Changing a nanobody against pyrroline-5-carboxylate reductase

Target, a pyrroline-5-carboxylate reductase sequence from Alphaproteobacteria: MNIGFIGAGGMAKALAGKWAAKHEVMLSGRDLDKTQDAAASLGVRAGTAQEATRFGDVIVLATRWEDVFSAIENAGGPAAFEGKTVIDINNPVSIETFRTTRENGGSLTQAIADALPGSKVAKAFNMAQVAVWEDPDMIYDGRQLVTLYTSDEEIEETVAGLIADVGSEPLRLGSNAHAYQLEAAAAIVIKFLFAGRDPHTVFNFIQPEVKAIW

Starting nanobody: QVQLVESGGGSVQAGGSLRLSCAASGSTSSIEAMAWFRQAPGKGREGVAVIDDPKLLSDAVKGRFTISQDNAKNTLYLQMNSLKPEDTAMYYCAASTEDDDVFDWFFAENYAYWGQGTQVTVSS

Modelled complex:
Amino acid sequence: MNIGFIGAGGMAKALAGKWAAKHEVMLSGRDLDKTQDAAASLGVRAGTAQEATRFGDVIVLATRWEDVFSAIENAGGPAAFEGKTVIDINNPVSIETFRTTRENGGSLTQAIADALPGSKVAKAFNMAQVAVWEDPDMIYDGRQLVTLYTSDEEIEETVAGLIADVGSEPLRLGSNAHAYQLEAAAAIVIKFLFAGRDPHTVFNFIQPEVKAIW
Amino acid sequence: QVQLVESGGGSVQAGGSLRLSCAASGSTSSIEAMAWFRQAPGKGREGVAVIDDPKLLSDAVKGRFTISQDNAKNTLYLQMNSLKPEDTAMYYCAASTEDDDVFDWFFAENYAYWGQGTQVTVSS
């Protein structure tokens, strides 16, 4: 597939590096020289945001969450995204409150989908730091990392394939009606990381041994 | 290509104040974020404050510390008030040239440039 990135920061580079072997990738970013250097080091293309959007069958929104809608306009607006698969990787979290910026089941992902009605949208890759996505084997505590994602049904297999290609096991949470749950989980992690808490201890679901009967 | 130099550390009694400075030089136009980290003996490096847009302070220092920046001088400040013995640590200035989401600003490995550190010691 052709994959265009809107953004060329650490997350964009980590995902592009994993996909470069199987996919055609184009990075874009605000600083053309830095973007060209990143692209050269990864063996991928560099372009403007408009070029990356035209190039991609899949568009990854890899800017800061505050800049997503201005980045969409700079890329050519909603018309430029017609027929595209769009992946939102952002965490819309207020650092003043450590709550998500939308309430009552609202999400940044759904707001993107509403702004891009000609596109199919997913939420993925928001639950781990850049270094995790750079890791070649993605095995932690003897288990393959599972990547939860939400998506429109039509793009489920496309998004799952891209997650598998980074080395992680895809697990669809549901439609984008669930995206706020991924954003909320990240907000919890962000709060405790900022407090210096070890991220490995934030979410633990203890399974009793007696359940092994089933 | 970015160099960071901290100053302003020292010893102070509990309840006192210090102001740390971090002067950036070199390719400063490429800086996307700056932060203060600290490391107490026997502990890992933890985030104290990030300045980019907006300001970010850890819960441990909220209400006592203020982060600010003088863009004309490429200098980051940390005003530390009401200091406690628990604030005793080596304080590091860090800078990133990556335009990433806020999630990654909490991890020291996302900062490519570091100062040498300045010691802050708070006695009872």

The target site has a basic side, where Lys13, Arg30, Lys34 and Arg64 lie near Gly9 and Gly10, and a hydrophobic side, formed by loop residue Ile95 and helical Ile190, Leu193 and Phe194. The binder reaches both mainly through its CDR2 and CDR3 loops. Numbering is sequential along each chain.

All structures and binding outcomes here are computed predictions, untested by experiment. Each mutant is made from the current lead, initially the starting nanobody.

Does p.Asp52Gly/p.Leu57Ile/p.Phe103Tyr/p.Glu109Arg enhance binding? In CDR2, Asp52 forms a salt bridge with target Arg64, and Leu57 has no stable partner. In CDR3, Phe103 rests against target Ala128, Gln129, Val189 and Ile190, while Glu109 grazes Gln129.

Result: No, predicted binding falls sharply. No reliable pose emerges, so contacts cannot explain the loss.

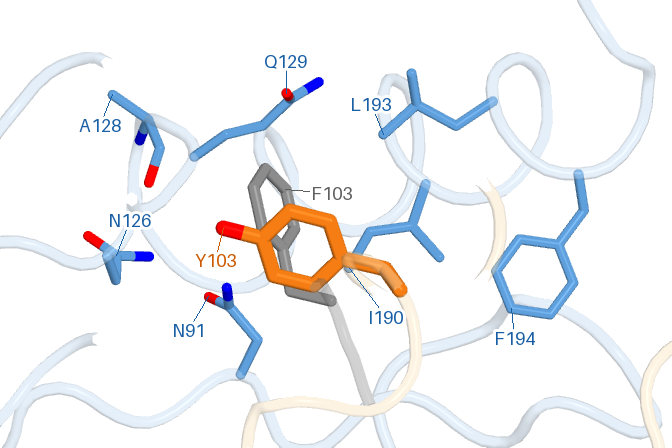
The p.Phe103Tyr change, old side chain gray and new orange, with target residues including Asn91, Gln129 and Ile190 in blue. In every panel, a dashed line is a polar contact in that particular model; the text goes by what most predictions agree on, which may be fewer bonds.

What is the binding outcome of p.Glu98Asp/p.Phe103Tyr? CDR3 Glu98 pairs with target Lys13, and Phe103 lies against target Val189 and Ile190.

Result: Greatly impaired predicted binding. Both changes are conservative, one shortening an acid and the other adding a hydroxyl, yet together they leave no dependable pose to interpret.

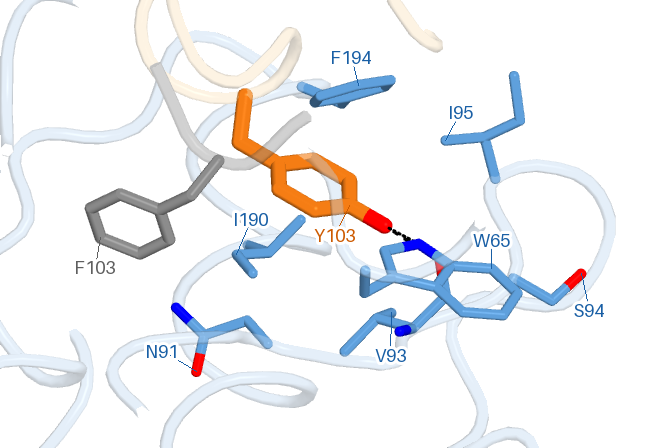
The p.Phe103Tyr change near target Trp65, Asn91 and Ile95.

Could p.Leu56Trp/p.Asp59Ile/p.Glu98Ala/p.Glu109Phe cost the binder some grip? CDR2 Leu56 contacts target Ile95, Phe98 and Phe194. Binder Asp59 and Glu98 pair with target Lys191 and Lys13 respectively, and Glu109 skims target Gln129.

Result: Yes, the predicted grip loosens greatly, and the placement becomes uncertain. Removing two salt-bridging acids while adding bulk may be responsible.

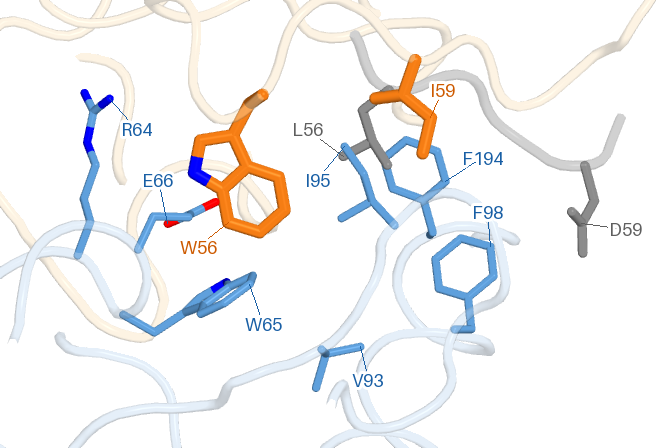
The p.Leu56Trp/p.Asp59Ile changes, overlaid on the earlier pose, with target Ile95, Phe98 and Phe194.

Is p.Leu57Ile/p.Ser58Pro/p.Asp59Asn/p.Phe103Arg an improvement over the current lead? In CDR2, Leu57 makes no lasting contact, Ser58 meets target Phe194, and Asp59 pairs with target Lys191. CDR3 Phe103 covers target Val189 and Ile190.

Result: No, it is a large predicted step backward, without a trustworthy pose. Arginine may suit the hydrophobic surface poorly, or proline may distort CDR2.

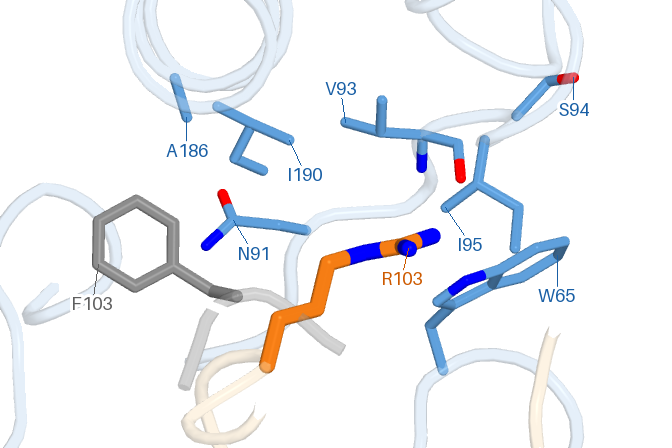
The p.Phe103Arg change, overlaid on the earlier pose, with target Trp65, Ile95 and Ile190.

How does p.Phe107Tyr/p.Tyr111Met alter recognition of the target? In CDR3, Phe107 leans on target Gln129 and Leu193, while Tyr111 has no consistent contact.

Result: Predicted recognition is essentially unchanged, and neither change is kept. Tyr107 still meets target Leu193, and binder Trp105 reaches target Ile95. Binder Glu32 and Ser58 lose target Arg64 and Phe194 respectively, so gains and losses may cancel.

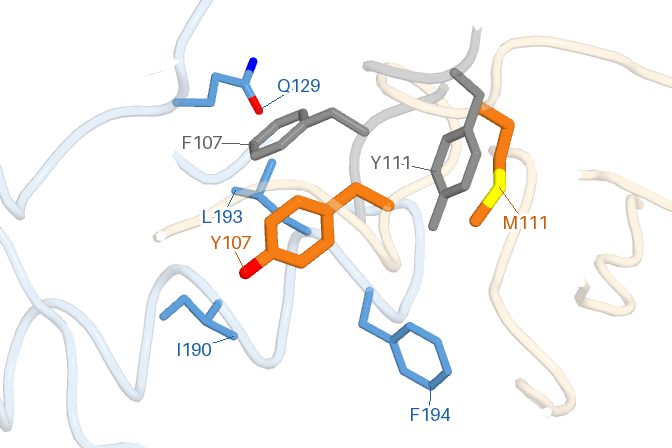
The p.Phe107Tyr/p.Tyr111Met changes with target Gln129, Leu193 and Phe194.

Does p.Asp52Ser/p.Phe103Tyr enhance binding? Binder Asp52 pairs with target Arg64, and Phe103 contacts target Ala128, Gln129, Val189 and Ile190.

Result: No, predicted binding is about the same, and the current lead stays. Ser52 has no steady partner, and binder Glu32 and Asp99 lose salt bridges too. Tyr103 now lies against target Met11, Asn91, Asn126 and Ile190, which perhaps compensates.

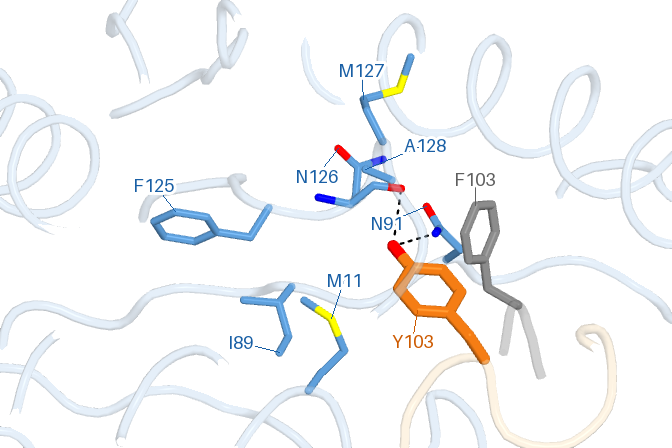
The p.Phe103Tyr change among target Met11, Asn91 and Asn126.

What is the binding outcome of p.Lys55Tyr/p.Thr97Asp/p.Phe107Leu/p.Glu109Lys? CDR2 Lys55 brushes target Ile95. In CDR3, the Thr97 backbone hydrogen-bonds to target Lys34, Phe107 contacts target Gln129 and Leu193, and Glu109 just reaches Gln129.

Result: Severely impaired predicted binding. Losing the ring at 107 could contribute, but with no credible pose the cause stays open.

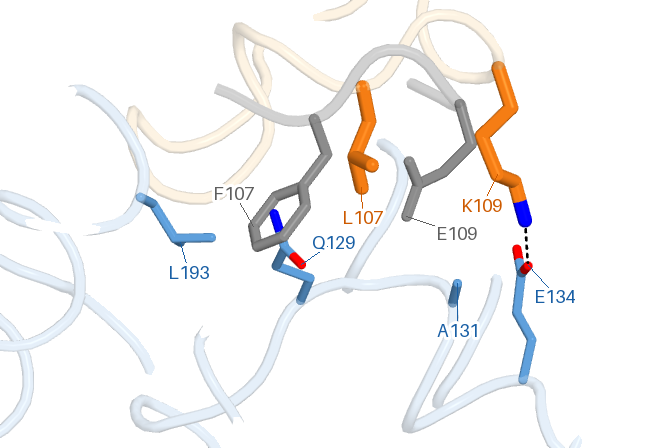
The p.Phe107Leu/p.Glu109Lys changes with target Gln129, Ala131 and Leu193.

Could p.Asp52Leu/p.Glu98Arg cost the binder some grip? These CDR2 and CDR3 acids form salt bridges with target Arg64 and Lys13 respectively.

Result: Yes, the predicted grip loosens. Both new side chains make only glancing contact, and binder Glu32 and Asp99 also lose salt bridges. Removing two negative charges and adding a positive one probably matches this basic surface poorly.

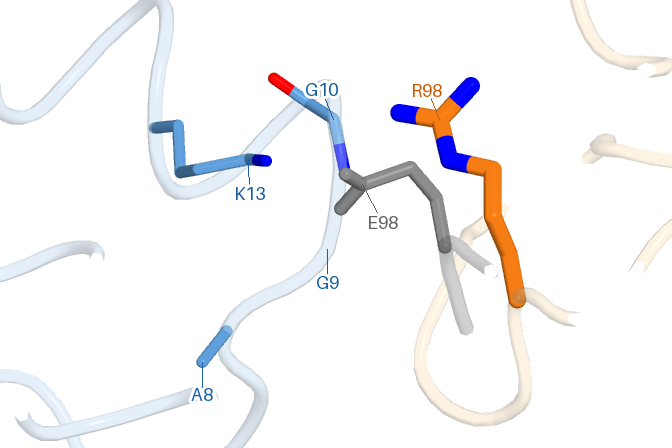
The p.Glu98Arg change with target Gly9, Gly10 and Lys13.

Is p.Glu98Asp/p.Phe103Tyr/p.Trp105Tyr/p.Phe107Tyr an improvement over the current lead? All four sit in CDR3. Glu98 pairs with target Lys13, Phe103 covers the target patch around Ile190, Trp105 lies on target Arg64, and Phe107 meets target Gln129 and Leu193.

Result: Yes, it is a large predicted improvement and becomes the current lead. Asp98 keeps the salt bridge and adds target Gly9. Tyr103 nestles among target Trp65, Asn91, Ile95, Ile190 and Phe194, hydrogen-bonding to the Asn91 backbone. Tyr105 only grazes Arg64, while Tyr107 adds target Pro199. Binder Ser30 and Asp59 gain backbone hydrogen bonds to target Lys34 and Phe194 respectively, although binder Glu32 loses two salt bridges.

Tyrosine plausibly suits position 103 by combining hydrophobic packing with a polar anchor. Yet p.Glu98Asp/p.Phe103Tyr alone fares badly, so the gain appears to require the change at 105, 107 or both.

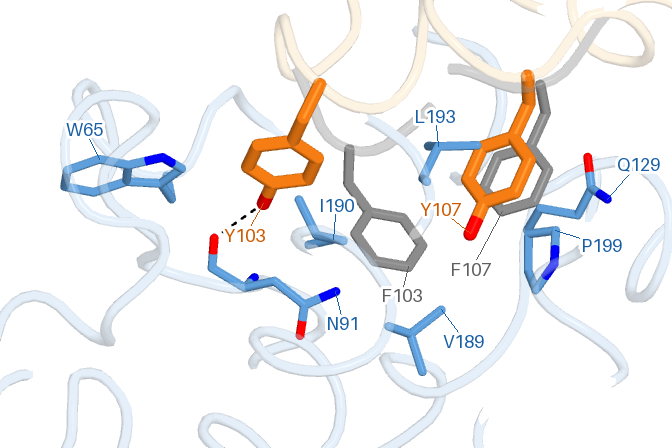
The p.Phe103Tyr/p.Phe107Tyr changes, with the old binder overlaid on the new pose, near target Trp65, Asn91, Leu193 and Pro199.

How does p.Asp52Lys/p.Asp99Ser/p.Tyr107Asn/p.Glu109Gly alter recognition? Binder Asp52 pairs with target Arg64, and Asp99 with target Arg30 and Arg64. Tyr107 contacts target Gln129, Leu193 and Pro199, and Glu109 meets target Gln129 and Ala131.

Result: Predicted recognition worsens greatly, with no reliable placement. Charge repulsion at 52, a missing acid at 99 and lost aromatic packing are all possible causes.

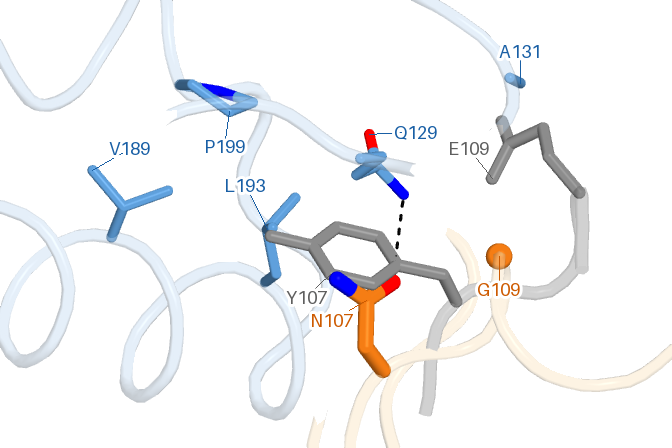
The p.Tyr107Asn/p.Glu109Gly changes with target Gln129, Ala131 and Pro199.

Does p.Leu56Tyr/p.Ser58Thr/p.Tyr103Arg/p.Tyr107Trp enhance binding? CDR2 Leu56 contacts target Ile95 and Phe194, and Ser58 brushes the latter. Tyr103 sits among target Trp65, Asn91 and Ile190, while Tyr107 spans target Gln129, Leu193 and Pro199.

Result: No, predicted binding drops steeply, and the pose shifts. Tyr56 still packs, but Trp107 makes little contact. Arg103 hydrogen-bonds to the backbones of target Ile89, Phe125 and Ala128, leaving Trp65, Ile95 and Phe194. The new bonds apparently cannot repay the lost packing.

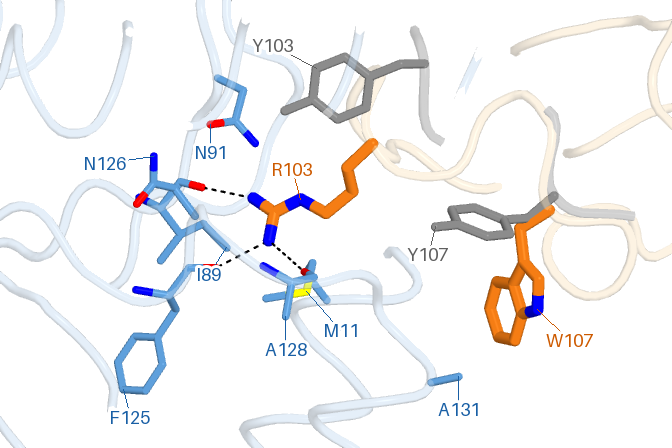
The p.Tyr103Arg/p.Tyr107Trp changes, with the old binder overlaid on the new pose, near target Ile89, Phe125, Ala128 and Ala131.

What is the binding outcome of p.Ser58Glu/p.Asp100Asn? CDR2 Ser58 skims target Phe194. CDR3 Asp100 hydrogen-bonds to the target Gly10 backbone and, through its own backbone, to target Arg64.

Result: Greatly impaired predicted binding. Asn100 keeps both bonds and Glu58 still skims Phe194, so contacts explain little. The backbone near Gly10 may prefer a charged acceptor, or glutamate may be unwelcome beside an aromatic ring.

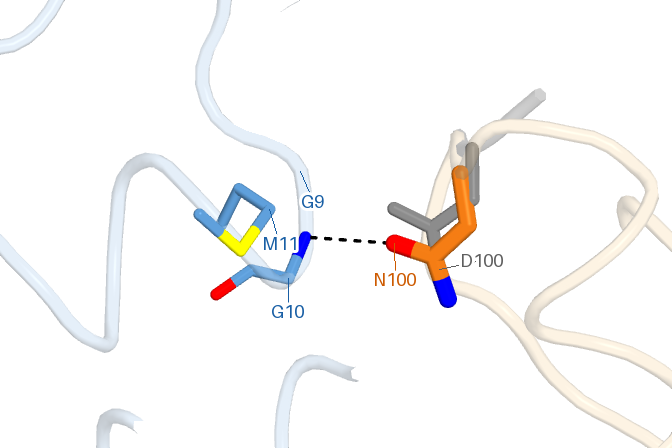
The p.Asp100Asn change with target Gly9, Gly10 and Met11.

Could p.Asp52Tyr/p.Leu56Ile/p.Asp100Leu/p.Tyr107His cost the binder some grip? Binder Asp52 pairs with target Arg64, Leu56 meets target Ile95 and Phe194, Asp100 bonds to target Gly10 and Arg64, and Tyr107 covers target Gln129, Leu193 and Pro199.

Result: Yes, the predicted grip loosens greatly as the binder moves. Tyr52 lies on Arg64 without a salt bridge, Ile56 loses steady contact, and Leu100 loses both hydrogen bonds. His107 bonds to Gln129 but leaves Leu193 and Pro199. Both sides of the interface probably suffer.

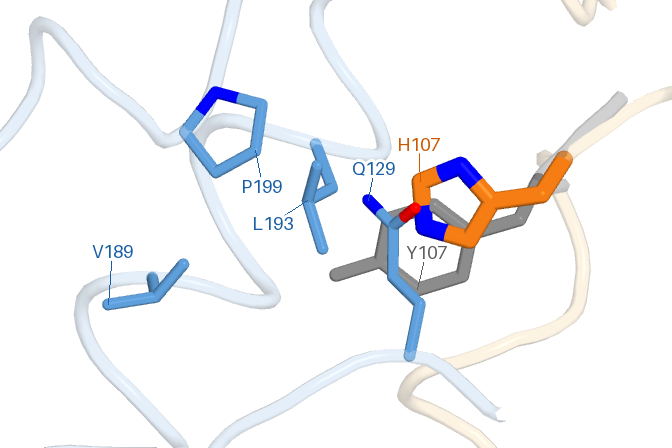
The p.Tyr107His change with target Gln129, Leu193 and Pro199.

Is p.Asp59Asn/p.Phe106Met an improvement over the current lead? CDR2 Asp59 shares a backbone hydrogen bond with target Phe194 and touches Ala195. CDR3 Phe106 rests on target Leu193 and Phe194.

Result: No, it is a predicted step backward. Asn59 loses the bond, and binder Tyr107 leaves target Pro199. Met106 keeps both partners, though a flexible chain may support this patch less well than a ring.

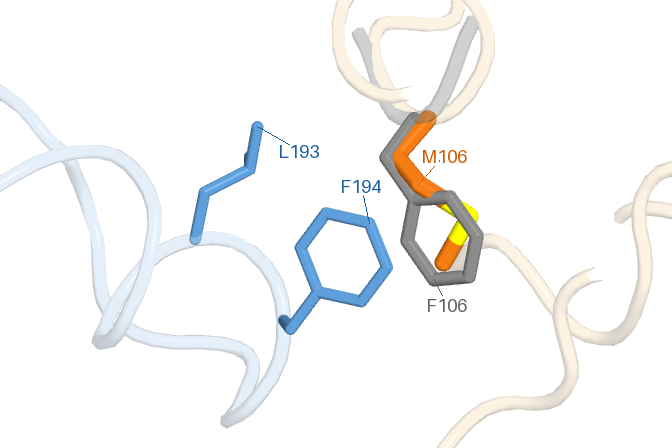
The p.Phe106Met change with target Leu193 and Phe194.

How does p.Ile31Phe/p.Leu57Tyr alter recognition? CDR1 Ile31 has no stable target contact, and CDR2 Leu57 only brushes target Phe194.

Result: Predicted recognition improves, and this mutant becomes the current lead. Neither new ring adds a contact. Binder Glu32 regains its salt bridge with target Arg30, but that also happens in poorer mutants, so contacts do not explain the gain. Better support of the loops is one possibility.

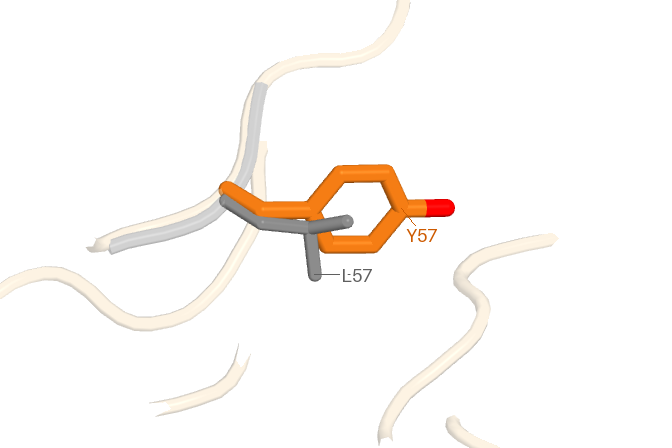
The p.Leu57Tyr change, with no target residue close enough to draw.

The best design overall carries p.Ile31Phe/p.Leu57Tyr/p.Glu98Asp/p.Phe103Tyr/p.Trp105Tyr/p.Phe107Tyr. Its interface is confidently modelled, and its predicted binding is far better than the starting nanobody's.

Final sequence: QVQLVESGGGSVQAGGSLRLSCAASGSTSSFEAMAWFRQAPGKGREGVAVIDDPKLYSDAVKGRFTISQDNAKNTLYLQMNSLKPEDTAMYYCAASTDDDDVYDYFYAENYAYWGQGTQVTVSS

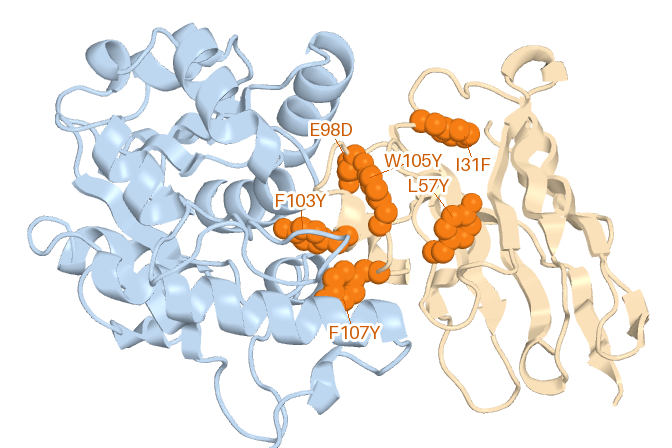
The final complex, target pale blue and binder pale orange, with changed side chains as orange spheres.

On the basic side, the predictions favor binder acids at 32, 52, 98 and 99 facing target Lys13, Arg30, Lys34 and Arg64, plus Asp100 at the target Gly10 backbone. Serine at 52 is tolerated in one combination. On the hydrophobic side, they favor binder Leu56, Tyr103, Phe106 and Tyr107 across target Ile95, Ile190, Leu193, Phe194 and Pro199, with binder Asp59 holding the Phe194 backbone. The CDR3 tyrosines and Asp98 are favored as a set, and Phe31 and Tyr57 as a pair.

The predictions disfavor mutants with positive charge at 52, 98 or 103, a neutral residue at 100, or anything tried at 107 other than phenylalanine or tyrosine. Every mutant combines several changes, so these preferences remain inferences that depend on neighboring residues.